A tyrosine midway along a β-strand is the most distinctive residue of this site on an archaeal PqqD family protein, where strands and neighbouring helices present a mix of hydrophobic and charged side chains. A 67-residue minibinder was modified against it, one substitution at a time. The structures and binding effects described here may be plausible, but all were computed and none was measured.

Target sequence: MRKKLYLTREEIMKLKPIHGRDVTWRKYPSGEVLVLKRDQGLKYKIAKKLLGDDVEPYRKYVLDEVGSLVWELCDGENTISDILRKISRKLDIEESKIEQYLLTYLRKLERKGLIEVK

Starting binder: MSEDDFSILTAEELAIALAAGRMSPREYAEKARALFDSPEERRRGFRVYRRYRRMGRRELLRRLRAR

This is the structural model for those sequences.
């Protein structure tokens, strides 16, 4: 998302993260989330051609407990500001101490194609 | 609060963390259970771990930081 390089902090904080369309997930009793993203890359296409429909088309990611809470809040309705506030209250940690970790994390999720941020 | 509280882990990252001593066997087993749904996946994960186990700790930590 090259447009985000030119956004102010205030503009970024109003964006609403949502799970990717090619993503499924489930939550374990530990509180950790498993995310499965459909892999459409060249490596998958070659494997499918050679091995047929038995090739599993998913990459798997495990999110830690705090990251899993953030993941669940990425519902296309919460702004990043809303997510920050909700995580701050849940963890009893000031927003200023969380904000950069949250933004970095959301960028990682976006870079991996696990969320869209708009 | 630390960067580790927002980890995104793959099979390779689990293997490196366990091999480097940055993850307990119990924690590895819990995350591996989530990540590996079949005997075949579990065997692949174990082979990945065995490969990294042969590396020195300093090299493992360097790879973990590079992520």
């Amino acid at each position: 998302m090259r447009k985000k390089l030119y956004l102010t902090r205030e503009e970024i904080m109003k964006l609403k993260p949502i799970h990717g369309r090619d993503v499924t997930w489930r939550k374990y009793p530990s509180g950790e989330v498993l995310v499965l993203k459909r892999d459409q890359g060249l490596k998958y296409k070659i494997a499918k051609k050679l091995l047929g429909d038995d090739v599993e088309p998913y990459r798997k990611y495990v999110l830690d407990e705090v990251g899993s809470l953030v993941w669940e809040l990425c519902d296309g309705e919460n702004t990043i500001s809303d997510i920050l506030r909700k995580i701050s209250r849940k963890l009893d940690i000031e927003e200023s101490k969380i904000e950069q970790y949250l933004l970095t994390y959301l960028r990682k999720l976006e870079r991996k194609g696990l969320i869209e941020v708009k | 609060m630390s960067e580790d509280d927002f980890s995104i882990l793959t099979a390779e990252e689990l293997a490196i963390a366990l091999a480097a001593g940055r993850m307990s066997p119990r924690e590895y087993a819990e995350k591996a259970r989530a990540l590996f749904d079949s005997p075949e996946e579990r065997r692949r994960g174990f082979r990945v771990y065995r490969r990294y186990r042969r590396m020195g700790r300093r090299e493992l930590l360097r790879r973990l930081r590079a992520r």

The starting design, which served as the current lead, could not be placed on the target with any confidence.

The first mutant, F6L, gave a predicted loss. It traded an aromatic ring in the binder's N-terminal loop for a smaller aliphatic side chain. Neither version had a dependable binding mode, so the loss could not be traced to a contact.

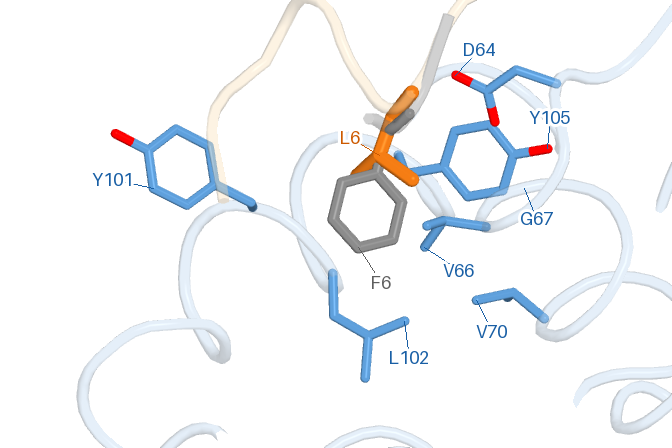
Close-up of F6L with target Asp64, Val66, Val70, Tyr101 and Tyr105, showing the old side chain in gray, the new one in orange and target residues in blue. These views use one predicted model apiece and draw its polar contacts as dashes; the description keeps to bonds found in a majority of the models.

D4E, in the same loop, was predicted to be neutral. Glutamate kept the negative charge and added one methylene, and the binder's position remained uncertain.

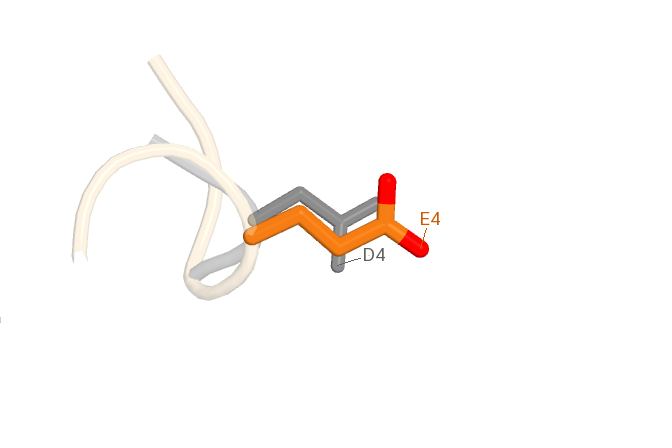
Close-up of D4E, with no target residue near enough to draw.

With D5E, predicted binding was weaker. The chemical change was just as conservative as at the neighbouring position, but without a reliable complex there was no structural explanation for the difference.

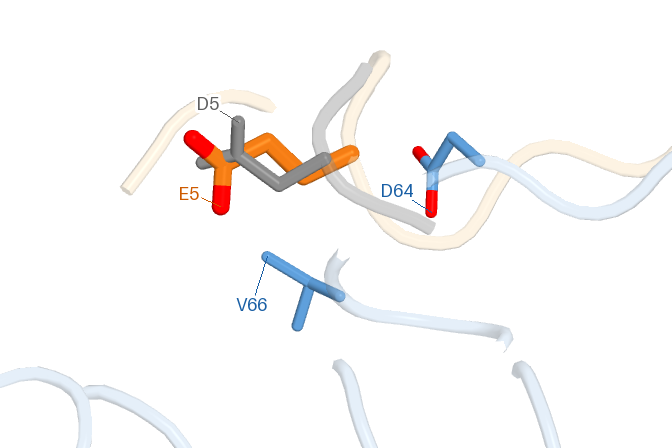
Close-up of D5E with target Asp64 and Val66.

T10M was predicted to be deleterious. A small, polar, β-branched residue near the end of the loop became a long, flexible, hydrophobic one, and the binder still had no settled place on the target.

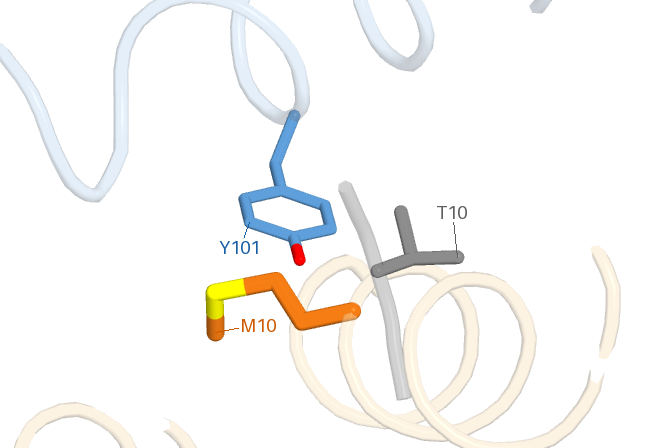
Close-up of T10M with target Tyr101, the old binder superposed on the new pose.

T10Y put an aromatic ring at that position, and predicted affinity decreased. Both replacements were larger than threonine, which might suggest a preference for a compact residue, although the models were too uncertain to show why.

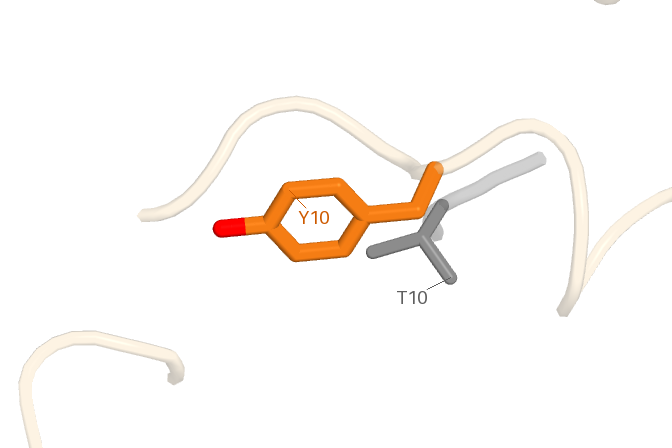
Close-up of T10Y, the old binder superposed on the new pose, with no target residue near enough to draw.

The D5M mutant was expected to be a weaker binder. Exchanging the loop's carboxylate for an uncharged thioether left the docking unresolved, and the starting design remained the current lead.

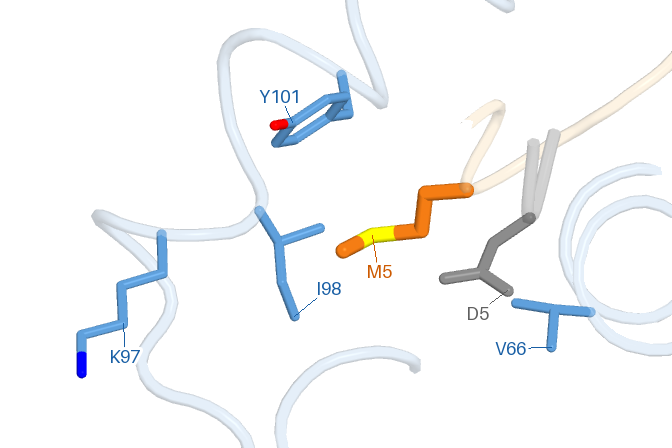
Close-up of D5M with target Val66, Lys97, Ile98 and Tyr101.

A34I, in the binder's second helix, brought a large predicted gain. The complex now had a well-defined arrangement, in which the new isoleucine packed against Tyr28, Glu32, Leu34 and Val62 on the target's strands. An aromatic ring, two aliphatic side chains and the methylenes of a glutamate make a largely nonpolar patch. Alanine's methyl group was probably too short to cover it, whereas isoleucine could bury enough surface to anchor the helix. This mutant became the current lead, and its contacts provided a basis for comparison.

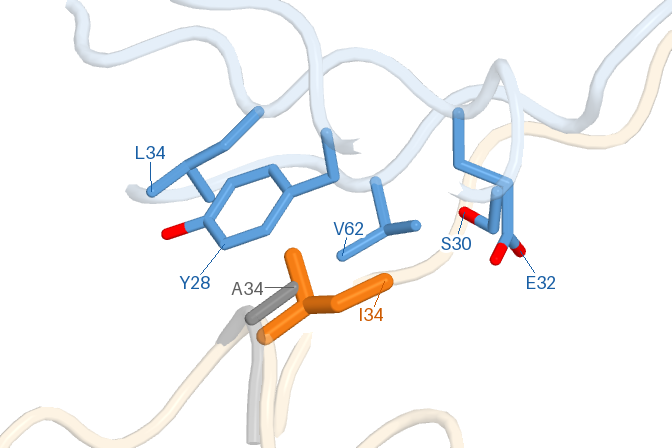
Close-up of A34I with target Tyr28, Ser30, Glu32, Leu34 and Val62.

D5E, repeated on the Ile34 background, produced a predicted loss. The binder's Asp5 had packed on target Val66 while lying close to the like charge of Asp64. Glutamate kept the packing, escaped that close approach and made a backbone hydrogen bond with target Gly67, while the binder's Glu3 and Lys31 picked up contacts with target Tyr101 and Val62. However, the binder's Phe6 lost its backbone hydrogen bond to Asp64 and its packing on Gly67. The local improvements may have come at the expense of how the loop as a whole was seated.

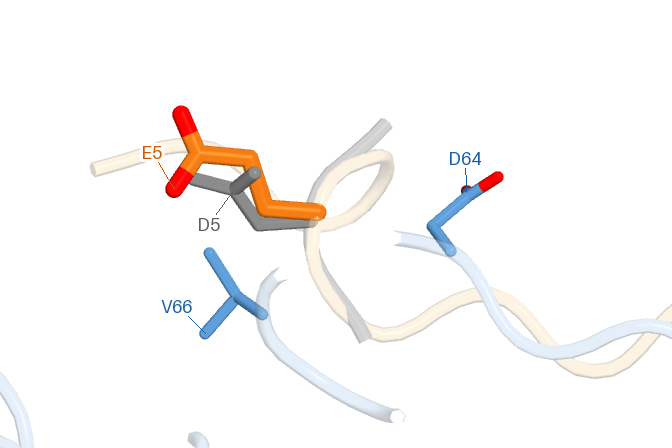
Close-up of D5E with target Asp64 and Val66.

For I8G, predicted affinity decreased sharply. Ile8 had reached from the binder's loop into a pocket between the target's strand residues Tyr61 and Leu63 and its helix residues Tyr105, Lys108, Leu109 and Lys112. Glycine only grazed Tyr61, Val62, Leu63 and Tyr105. Removing the side chain presumably left this hydrophobic pocket unfilled and made the loop more flexible. The binder's Phe6 also lost its interactions with target Asp64 and Gly67, and its Arg44 lost a salt bridge to target Glu56. New contacts, including a salt bridge from binder Glu13 to target Lys112, did not compensate.

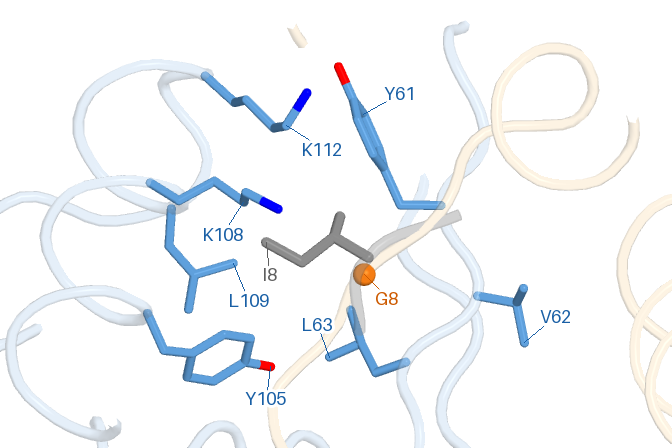
Close-up of I8G with target Tyr61, Val62, Leu63, Tyr105, Lys108, Leu109 and Lys112.

L9K was predicted to be deleterious. The binder's Leu9 met the target through a backbone-to-backbone hydrogen bond with Val62, and lysine preserved that bond. The only contact lost was the packing of binder Phe6 on target Gly67, which said little about why a charged side chain should do worse here.

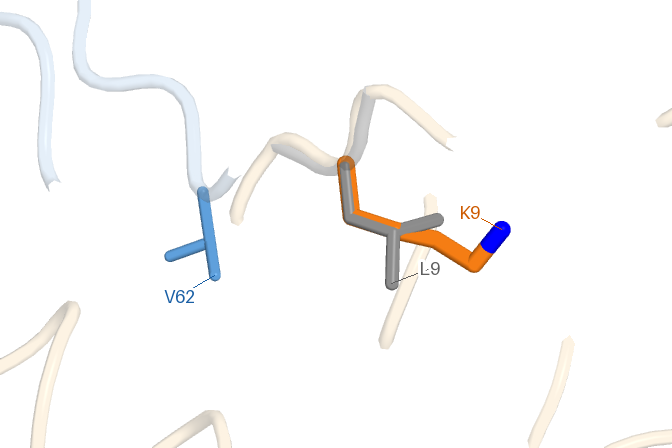
Close-up of L9K with target Val62.

L35D led to a large predicted loss. Leu35, next to Ile34 in the binder's second helix, had packed on target Lys60 and Val62 and made a backbone hydrogen bond to Lys60. With aspartate, the binder could no longer be docked reliably. A carboxylate might seem a good partner for lysine, but the leucine had been providing nonpolar contact, and a short charged group is costly to bury against a valine. Aspartate is also a poor helix former, which may have added to the damage.

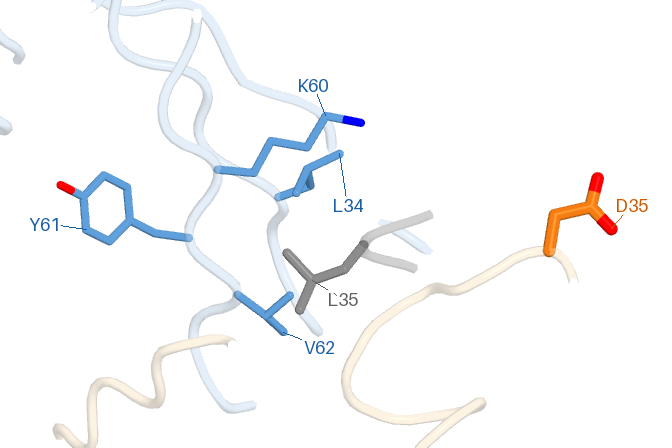
Close-up of L35D superposed on the earlier design's pose, with target Leu34, Lys60, Tyr61 and Val62.

D5R reversed the charge at binder position 5, and predicted binding was weaker. Arginine removed the like-charge pairing with target Asp64 but formed no salt bridge with it. Like glutamate, it packed on target Val66 and made a backbone hydrogen bond with Gly67. The binder's Met1 and Glu3 gained contacts with target Tyr101, and its Glu13 paired with Lys112, but its Phe6 lost the interactions with Asp64, Gly67 and Val70. Acidic, neutral and basic replacements had now all fared worse than aspartate, suggesting that its short side chain mattered more than its charge, perhaps by shaping the loop around Phe6.

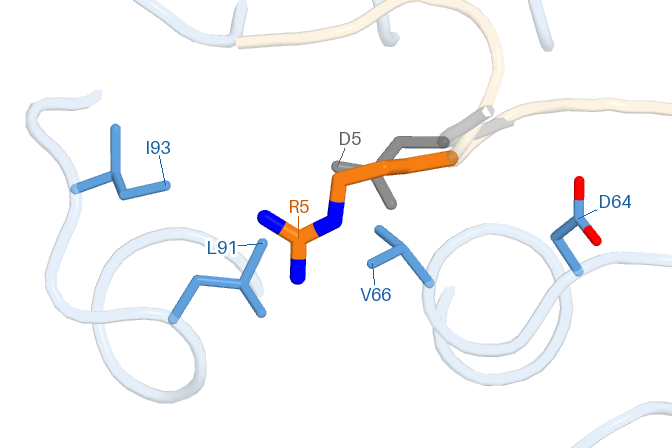
Close-up of D5R with target Asp64, Val66, Leu91 and Ile93.

The L9Q mutant was expected to be a weaker binder. The backbone hydrogen bond with target Val62 survived and nothing changed elsewhere, so the contacts did not account for the result. Since lysine and glutamine both fell short, leucine's hydrophobic side chain may have helped to hold the loop against the rest of the binder.

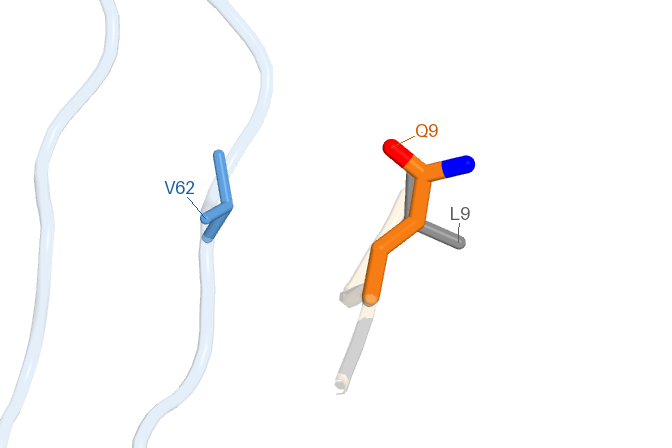
Close-up of L9Q with target Val62.

D4E, tried again with Ile34 in place, left predicted affinity essentially unchanged. Aspartate and glutamate alike made only glancing contact with target Asp64, as would be expected at the rim of an interface. The binder's Glu3 gained packing on target Tyr101, its Phe6 lost packing on Gly67 and Val70, and its Ser7 lost a backbone hydrogen bond with Asp64. Some of the loop's contacts could apparently shift at little net cost. The substitution was not carried forward.

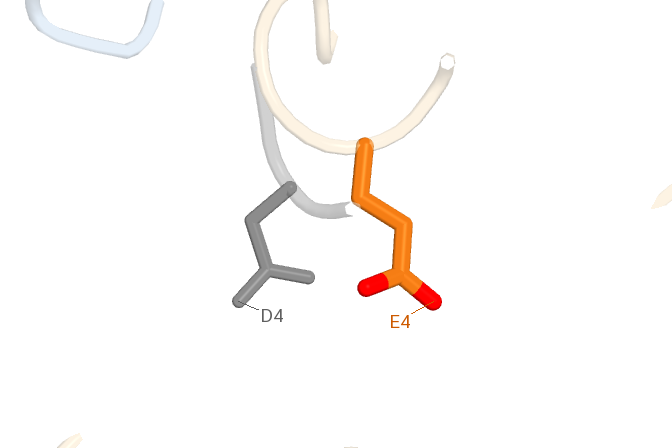
Close-up of D4E, with no target residue near enough to draw.

With E41F, in the binder's third helix, predicted binding was much weaker. Glu41 had formed a salt bridge with target Lys60, although it also lay near the like-charged Glu56. Phenylalanine could make no such ion pair, and the model lost its defined binding mode. The attraction to Lys60 probably outweighed the repulsion from Glu56, and a bulky nonpolar ring seemed ill suited to these charged surroundings.

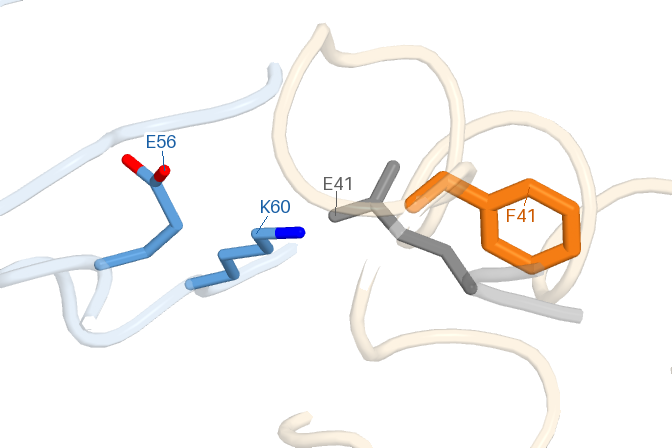
Close-up of E41F with target Glu56 and Lys60.

I8V was predicted to be beneficial. Although one carbon smaller, valine packed on the same target residues as isoleucine: Tyr61, Leu63, Tyr105, Lys108, Leu109 and Lys112. Taken with the glycine result, this suggested that the pocket needed a hydrophobic side chain but held a compact one more comfortably.

Elsewhere, the binder's Met1 gained a backbone hydrogen bond to target Tyr101 and its Glu13 a salt bridge with Lys112, while its Glu30 came close to the like-charged Glu32. Binder Asp5, Phe6 and Arg44 lost their contacts with target Val66, Gly67 and Glu56, respectively. Both new bonds had also appeared in mutants with predicted losses, so they were unlikely to explain the improvement alone. This mutant became the current lead.

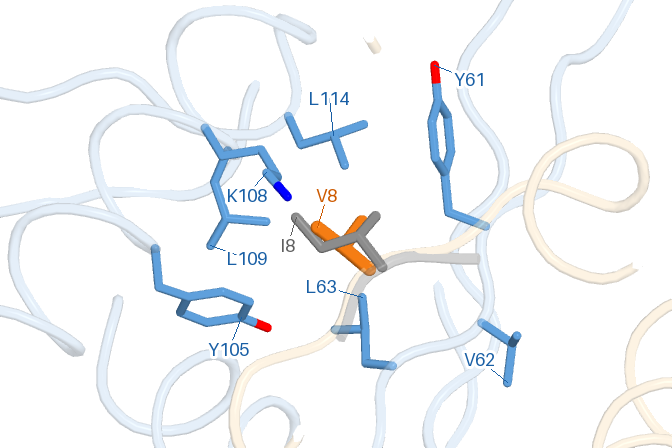
Close-up of I8V with target Tyr61, Val62, Leu63, Tyr105, Lys108, Leu109 and Leu114.

The best design overall therefore carried A34I and I8V. It had a confidently modelled interface and was expected to be a much stronger binder than the starting design.

Final binder: MSEDDFSVLTAEELAIALAAGRMSPREYAEKARILFDSPEERRRGFRVYRRYRRMGRRELLRRLRAR

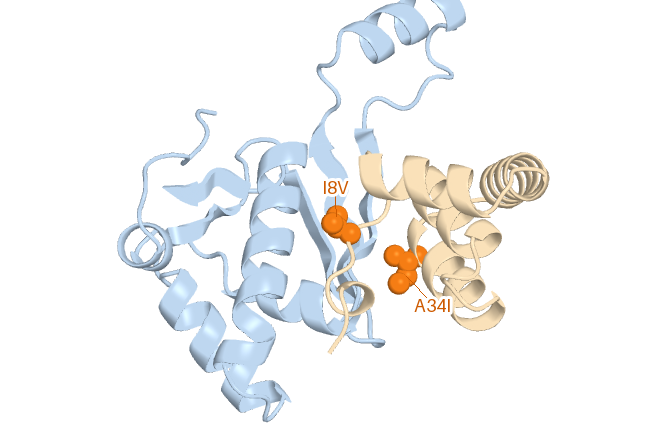
The whole final complex, with the target in pale blue, the binder in pale orange and the side chains that differ from the start as orange spheres.

For this target, the predictions favored a binder that gripped the Lys60 to Leu63 strand with both a helix and a loop. On the helix, binder position 34 needed a substantial hydrophobic side chain such as isoleucine to cover target Tyr28, Leu34 and Val62, with leucine at position 35 lying against Lys60 and Val62. On the loop, position 8 did best with a small branched hydrophobe in the pocket lined by target Tyr61, Leu63, Tyr105 and Leu109. The binder's Phe6 packed on target Val66, Val70, Tyr101 and Tyr105, and the backbones of its Ser7 and Leu9 bonded to Asp64 and Val62. Around this core, the models favored an acidic residue at binder position 41 to pair with target Lys60, which binder Asp37 also engaged.

The predictions argued against emptying the pocket at binder position 8, putting aspartate at 35, replacing the acid at 41 with an aromatic ring, making 9 polar or lengthening the side chain at 5. Less certainly, because those mutants lacked a reliable complex, they also argued against leucine at 6 and bulky residues at 10.